Editing a helical minibinder against a Clostridium HicB antitoxin

The starting design is a 63-residue minibinder that lays two helices against its target, a type II toxin-antitoxin system HicB family antitoxin from Clostridium (possibly just one domain of it).

Target sequence: MNVKLKIPVIIYKEGDTFTAEYVGLKNIEYGYSTLEELKKDFIKGIESGIEGLVEHNLSIPDTETIIKELRGELELQSFEMIQSIEFIEYTITA

Starting binder: NEILEELSEIAKELARQIVDIVYKIMTDDGSSEEELEEELDRLIRKYRIAKSAYMSLAAQLNN

This is the structural model for those sequences.
Amino acid sequence: MNVKLKIPVIIYKEGDTFTAEYVGLKNIEYGYSTLEELKKDFIKGIESGIEGLVEHNLSIPDTETIIKELRGELELQSFEMIQSIEFIEYTITA
Amino acid sequence: NEILEELSEIAKELARQIVDIVYKIMTDDGSSEEELEEELDRLIRKYRIAKSAYMSLAAQLNN
Repeated sequence: MNVKLKIPVIIYKEGDTFTAEYVGLKNIEYGYSTLEELKKDFIKGIESGIEGLVEHNLSIPDTETIIKELRGELELQSFEMIQSIEFIEYTITA
Repeated sequence: NEILEELSEIAKELARQIVDIVYKIMTDDGSSEEELEEELDRLIRKYRIAKSAYMSLAAQLNN
């Protein structure tokens, strides 16, 4: 039995470093010197985010929850500059 | 400042459009994904430009 997720990942660039925010998974990973290094860690970042949700007895987010969080992130006034939003399909295998 | 307020409103409208496109991508059955992602990239570019212009002008007006 497989559960498929499609997770939007906000990529920020500040100077020469990249940050990934895994929307809905309550995980932000900082300090990557290249986008390629960050992309290699996407699955690890999603798994870490999911593990954190389970540890705190939180549900895997649905689309509406993710969209609500994304809207909030985009309306914040901050110096962090969004570079892109990537979509990562992840399958939870029972 | 009127220019800063206008840039802020442009960014807010772009943010709403970005959220709408992300929702469509997340709920799409795959038939329009490439087209939707191209539109998302265009919207993010415009959003970055508006935010960058806002921050640059705000820095100039800081004193």

The binder's first helix follows a target helix, with Ala15, Ile18, Val19, Val22, Tyr23 and Met26 covering the target's surface from Thr63 to Leu74. Near its end, this binder helix also meets the target strand residues Lys6, Pro8 and Phe87. The second helix sets Leu40, Ile44, Tyr47, Arg48 and Met55 along a target loop and strand running from Phe79 to Phe87.

All structures and binding effects here are computed, reflecting how a structure prediction model judges the interface, and none is measured. Each candidate is made from the running best and compared with it, beginning with the starting design.

1. I25Q and Y47P. Binder Ile25 rests on target Phe87 and hydrogen-bonds through its backbone to target Lys6, while Tyr47 touches target Ile82 and bonds to the backbone of target Leu74. Predicted affinity falls sharply, and the edits are dropped. The model cannot place this binder reliably, so there are no new contacts to read. Proline may disrupt the second helix, and glutamine is a polar partner for an aromatic ring, but either edit could be responsible.

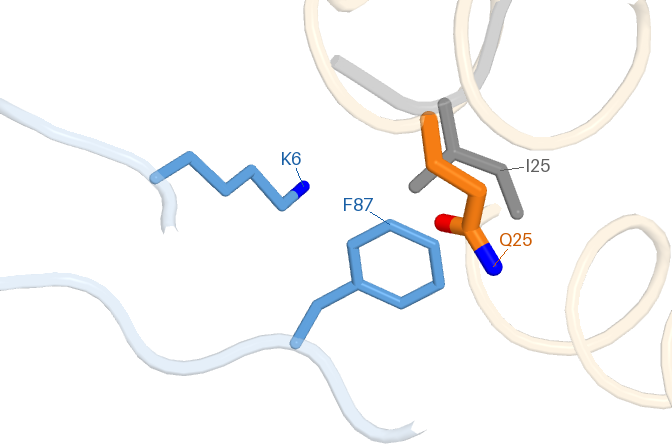
I25Q beside target Lys6 and Phe87, with the old side chain in gray, the new one in orange and target residues in blue. Each close-up shows one of several predicted models, with close polar atoms joined by dashes; the discussion ignores those that don't recur across predictions.

2. I44S and R48N. Binder Ile44 lies against target Ser84 and Ile85, and Arg48 contacts target Ile82 and Gln83, hydrogen-bonding to the Ile82 backbone. Computed binding hardly moves, so the running best stands. Ser44 only grazes Ile82, but Asn48 keeps the backbone bond and touches target Met81 and Ile82. Binder Lys51 also gains hydrogen bonds to target Ser78 and the Glu80 backbone, which may offset the lost hydrophobic contact.

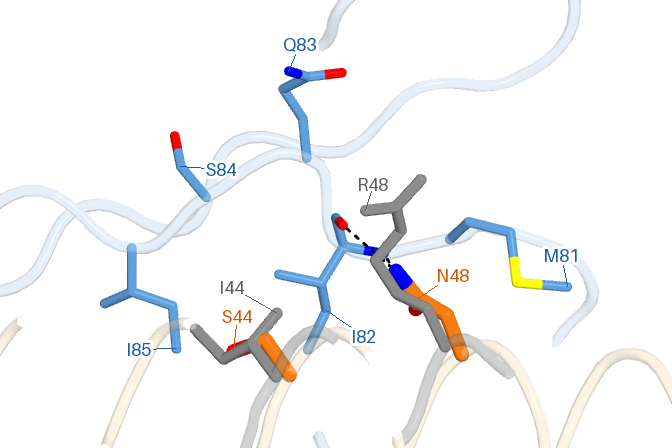
R48N and I44S with the target stretch from Met81 to Ile85.

3. S52T. Binder Ser52 just brushes target Met81. The modelled interaction stays about as strong, and the edit is not kept. Thr52 finds no lasting partner, so its extra methyl probably has little to do at this edge. Binder Val19 loses contact with target Ile67, at no evident cost.

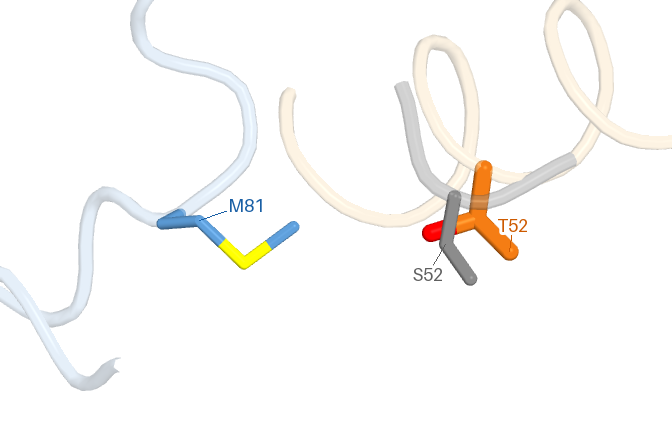
S52T near target Met81.

4. V22L and E33D. Binder Val22 nestles among target Pro8, Ile67, Leu70 and Phe87, whereas Glu33 has no regular partner. This candidate is expected to be a much weaker binder and is discarded. Leu22 keeps Leu70 and Phe87 and reaches target Ile85, but leaves Pro8 and Ile67. Binder Val19 and Leu40 lose contacts too. Asp33 stays off the interface, so the likelier cause is that leucine overfills a space suited to valine, although the edits are not tested separately.

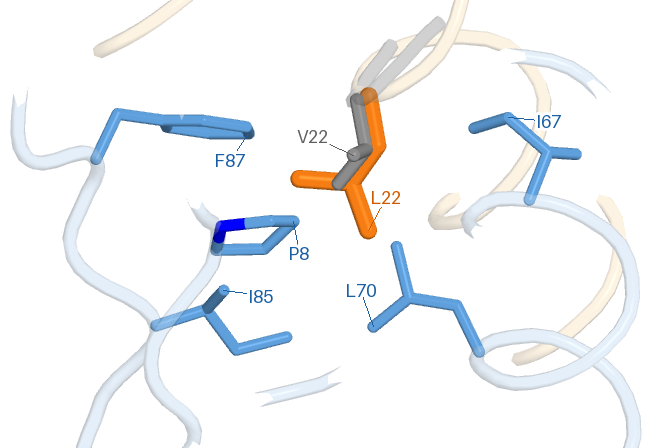
V22L among target Pro8, Ile67, Leu70, Ile85 and Phe87.

5. Y23N and M26F. Binder Tyr23 covers target Thr63 and Ile67 and hydrogen-bonds to target Glu64. Met26 reaches in among target Pro8, Thr63, Ile66, Ile67 and Phe87. Computed binding goes down steeply, and neither edit survives. Asn23 merely skims Thr63 and Ile67, without the hydrogen bond, and Phe26 keeps methionine's partners except Ile67. Poorer coverage of Ile67 or a rigid ring replacing a flexible chain could each contribute.

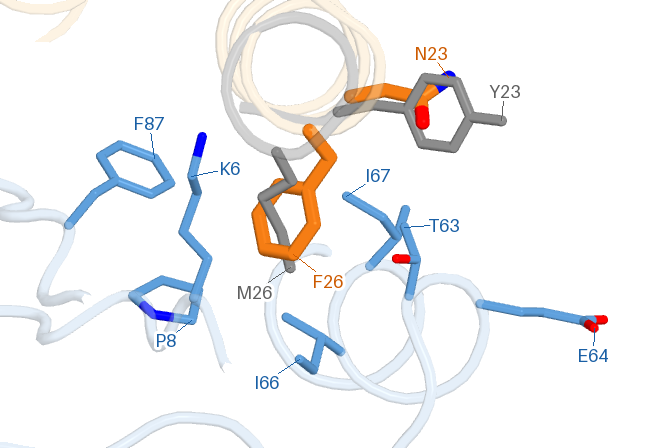
M26F and Y23N with target residues including Pro8, Thr63, Glu64, Ile66, Ile67 and Phe87.

6. M26N and K51M. Binder Met26 occupies the largely hydrophobic pocket around target Pro8, Ile66 and Phe87, while Lys51 lightly brushes the target loop at Leu76, Gln77, Ser78 and Met81. The pair is predicted to bind far worse and is set aside. Asn26 gives up the pocket to touch target Lys6 and bond to its backbone, and Met51 settles on target Phe79. The vacated pocket is the more plausible cause, since position 51 gains a nonpolar contact.

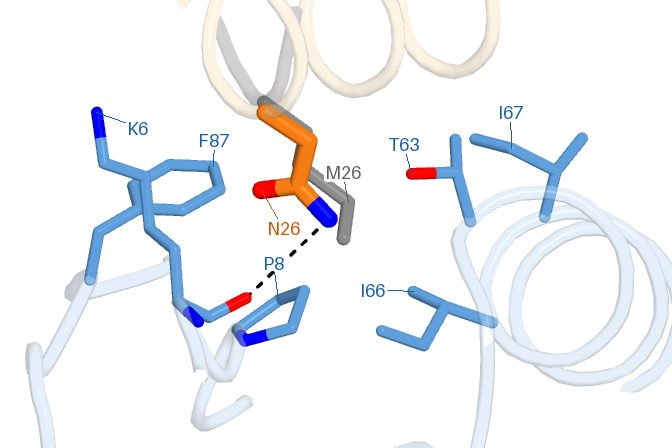
M26N with target Lys6, Pro8, Thr63, Ile66, Ile67 and Phe87.

7. M26R. This edit alone replaces the binder methionine that contacts target Pro8, Thr63, Ile66, Ile67 and Phe87. The modelled interaction gets much weaker, so methionine stays. Arg26 hydrogen-bonds to Thr63 and the target's Lys6 backbone and still touches Ile66, but it loses Pro8, Ile67 and Phe87. New hydrogen bonds apparently cannot replace that hydrophobic fit. Together with the phenylalanine and asparagine candidates, this suggests that the pocket favors a chain both nonpolar and flexible.

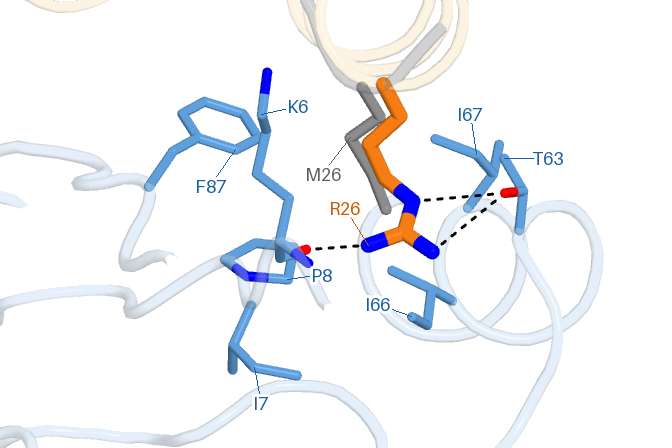
M26R with target residues including Lys6, Pro8, Thr63, Ile66, Ile67 and Phe87.

8. Y47K. Binder Tyr47 leans on target Ile82 and bonds to the backbone of target Leu74. Predicted affinity is essentially unchanged, and the edit is left behind. Lys47 instead contacts target Ser78 and bonds to its backbone. Binder Ile44 takes over Ile82 from Arg48, which gains a bond to the target's Gln83 backbone, and binder Val19 loses target Ile67. This looks like an even trade along a loop with several backbone groups on offer.

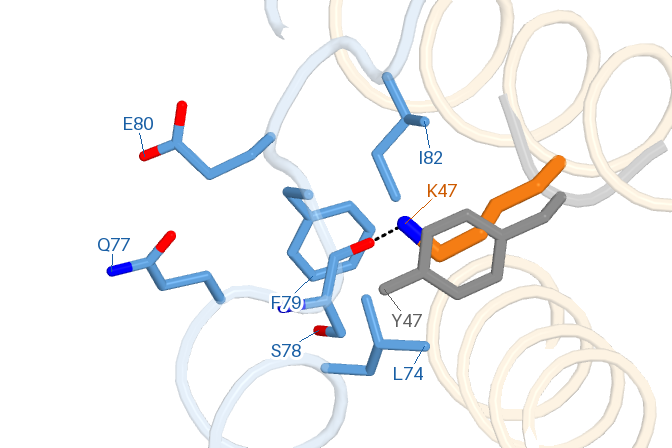
Y47K beside target Leu74, Ile82 and the stretch from Gln77 to Glu80.

9. A15I and R48M. Binder Ala15 touches target Leu74, and Arg48 lies along target Ile82 and Gln83, bonding to the Ile82 backbone. Computed binding goes up, making this the running best. Ile15 spans target Leu74 and Glu75, while Met48 gives up the hydrogen bond and lies against target Met81 and Ile82. Binder Ile44 also gains Ile82, though binder Val19 loses target Leu70. Both edits put hydrophobic surface against nonpolar target side chains, which probably helps, but their shares cannot be separated.

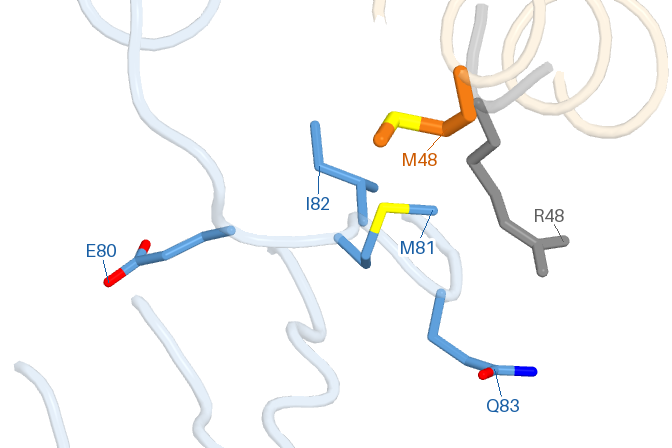
R48M alongside target Glu80, Met81, Ile82 and Gln83.

10. A58D. Binder Ala58, late in the second helix, has no persistent contact with the target. The candidate is predicted to bind about as well as the running best, which stays. Asp58 makes no lasting contact either, so the new charge is presumably too remote to matter.

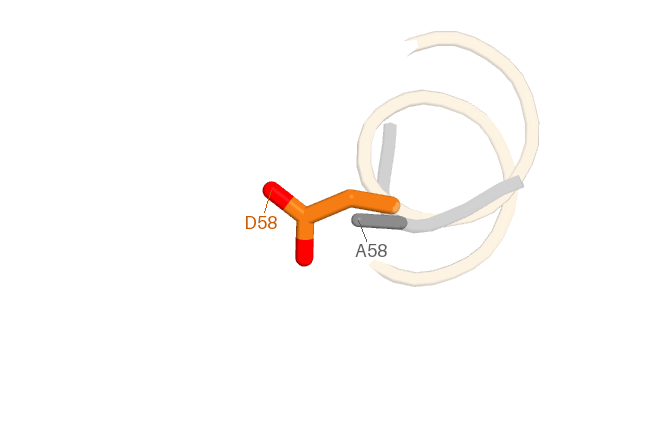
A58D, with no target residue close enough to be drawn.

11. L36N. Binder Leu36, early in the second helix, also lies off the interface. Computed binding holds level, and the edit is not taken forward. Asn36 likewise stays clear of the target, which probably explains the tolerance. That says little about how losing a leucine affects the binder's own stability.

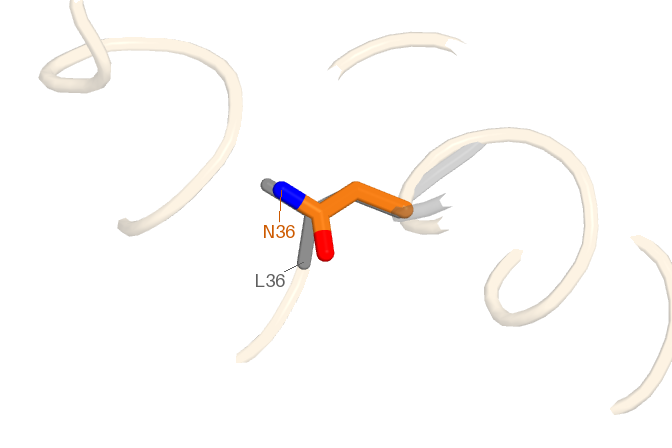
L36N, with no target residue near enough to show.

12. I15L and K51H. In the running best, binder Ile15 contacts target Leu74 and Glu75, and Lys51 bonds to the backbone of target Ser78. Predicted affinity falls a long way, and both edits are rejected. Leu15 retains only Leu74, and His51 merely grazes target Ser78 and Phe79. The first helix also loosens, with binder Ile18 leaving Leu74 and binder Val19 and Val22 leaving target Ile67. Leucine's different branching may seat that helix poorly, or histidine may cost a hydrogen bond without supplying a replacement contact.

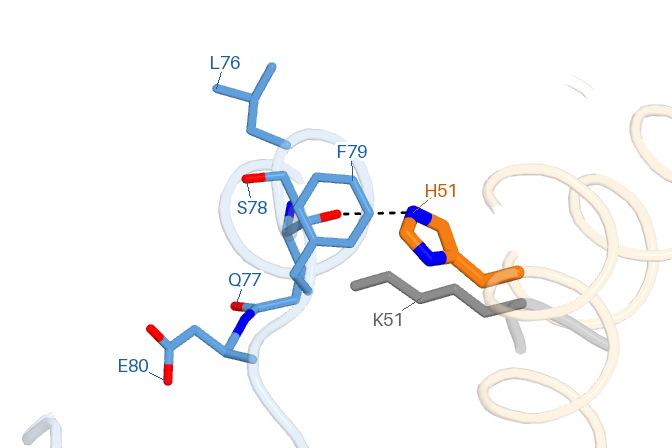
K51H next to the target stretch from Leu76 to Glu80.

13. L40F. Binder Leu40 sits against target Phe87 in the running best. With this edit, the design is expected to be a far weaker binder, so leucine remains. Phe40 touches target Ile85 instead, and binder Ile18, Val19 and Ile44 lose target Leu74, Ile67 and Ile82, respectively. Losses on both helices suggest that the larger ring wedges the binder away from the target.

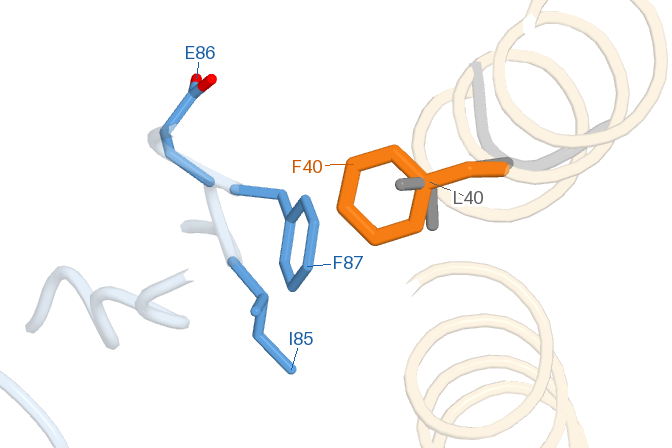
L40F with target Ile85, Glu86 and Phe87, the old binder overlaid on the new pose.

14. Y23E and K51L. Binder Tyr23 lies over target Thr63 and Ile67, and Lys51 bonds to the target's Ser78 backbone. The modelled interaction gets stronger, and this becomes the running best. Glu23 keeps Ile67 and forms a salt bridge with target Arg71, while Leu51 meets target Phe79 and Met81. The binder also repositions: Val19 trades target Ile67 for Leu74, Ile15 and Ile18 lose target Glu75 and Leu74 respectively, and Tyr47 engages target Ile82 and the Glu80 backbone. The charge pair and the hydrophobic contacts are both plausible gains, and neither edit is isolated.

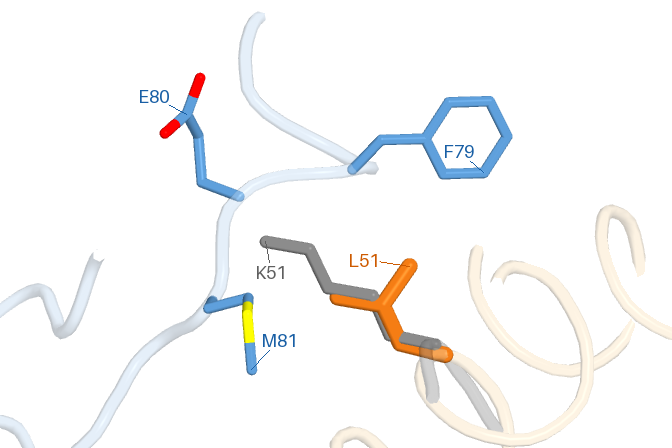
K51L with target Phe79, Glu80 and Met81, the old binder overlaid on the new pose.

15. K12H and I25Y. Binder Lys12 has no consistent partner here, while Ile25 touches target Phe87 and bonds through its backbone to target Lys6. Computed binding goes down heavily, and the pair is abandoned. His12 remains off the target, and Tyr25 keeps isoleucine's interactions while adding contact with Lys6. These contacts do not explain the drop.

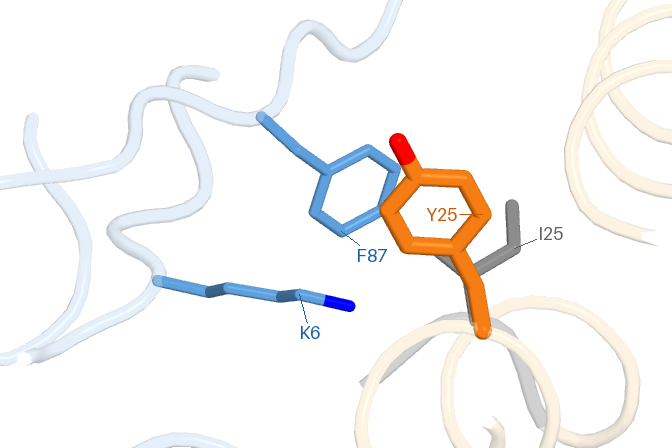
I25Y beside target Lys6 and Phe87.

16. V19G. Binder Val19 now rests between target Arg71 and Leu74. The candidate is predicted to bind much worse, so valine is retained. Gly19 offers only a backbone hydrogen bond to Arg71. Binder Asp20 gains a salt bridge with Arg71 and binder Met26 reaches target Thr63, but these evidently fall short. Glycine probably leaves a gap at the interface and may also destabilize the helix.

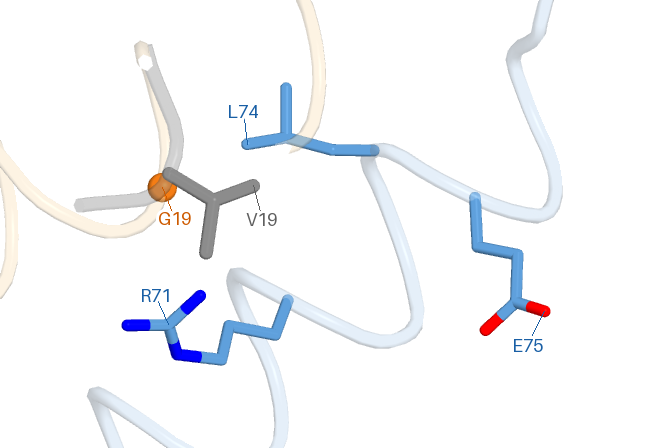
V19G facing target Arg71, Leu74 and Glu75.

17. Y47H. Binder Tyr47 currently touches target Ile82 and bonds to the backbone of target Glu80. Predicted affinity rises, and the candidate takes over as the running best. His47 bonds to the backbone of target Ser78. Binder Lys12, Ile15 and Leu51 gain target Phe79, Ser78 and Glu80, respectively, while binder Met48 loses Ile82. Lys47 made a bond to the same backbone without benefit in an earlier design, so the gain may come from the compact ring letting the loop settle against both helices.

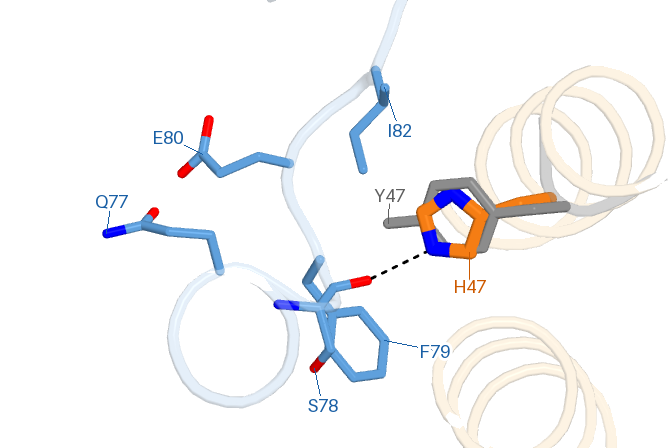
Y47H with target Ile82 and the stretch from Gln77 to Glu80.

18. I15K and M48G. Binder Ile15 contacts target Leu74 and Ser78, and Met48 lies against target Met81. This candidate is expected to be a weaker binder, and the running best holds. Lys15 still touches Leu74 and hydrogen-bonds to Ser78 and to the target backbone at Leu74 and Leu76, while Gly48 scarcely reaches Met81. Binder Asp20 and Met26 gain target Arg71 and Thr63, but binder Ser8 and Lys12 leave target Phe79, and His47 loses its bond. Either edit could be loosening the hold on the loop.

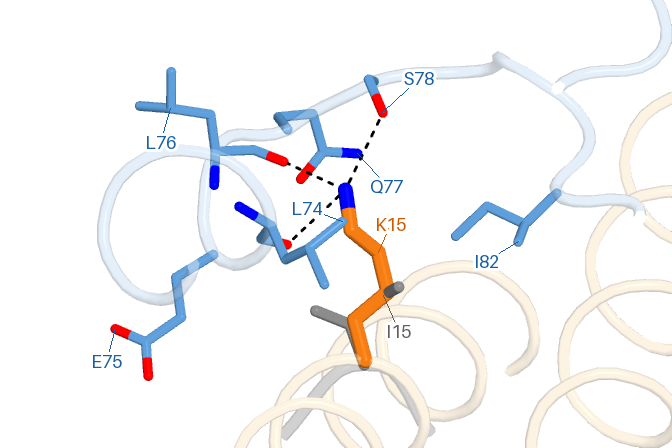
I15K beside target Ile82 and the stretch from Leu74 to Ser78.

The overall best is candidate 17, carrying A15I, Y23E, Y47H, R48M and K51L. It is predicted to bind far better than the starting design, and its interface is modelled with confidence.

Final binder: NEILEELSEIAKELIRQIVDIVEKIMTDDGSSEEELEEELDRLIRKHMIALSAYMSLAAQLNN

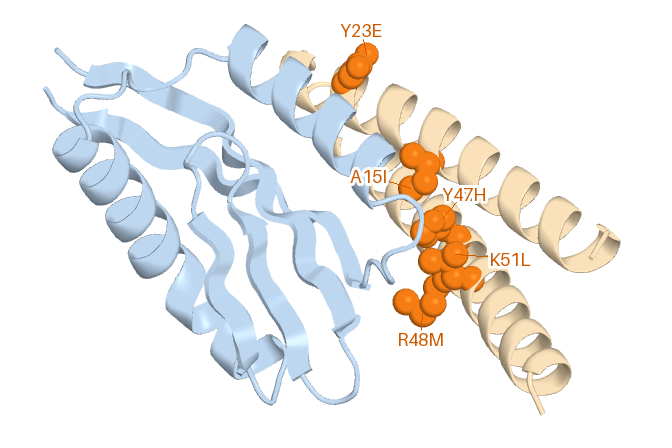
The final complex, with the target in pale blue, the binder in pale orange and side chains that differ from the start as orange spheres.

For this target, the predictions favor a closely fitted hydrophobic core. Binder Met26 supplies a flexible nonpolar chain among target Pro8, Ile66, Ile67 and Phe87, and binder Val22, Ile25 and Leu40 gather around that same Phe87, with Ile44 further along the target strand. On the target helix, the favored arrangement sets binder Ile15 and Val19 against Leu74 and pairs an acidic binder residue at 23 with Arg71.

At the target loop, the predictions favor a compact hydrogen-bonding histidine at binder position 47 for the Ser78 backbone, with nonpolar Met48 and Leu51 over target Met81. Binder Ser8, Lys12, Leu51 and Tyr54 surround target Phe79. The preferences at 15, 23, 48 and 51 are less certain because they come from paired edits, while 36, 52 and 58 tolerate the changes tried.

The clearest things to avoid, by these predictions, are arginine at binder position 26, an aromatic ring at 40 and glycine at 19. Paired edits also argue against asparagine or phenylalanine at 26, extra bulk at 22 or 25, and proline at 47. In the core, the predictions favor keeping a nonpolar side chain that fits over trading it for new hydrogen bonds.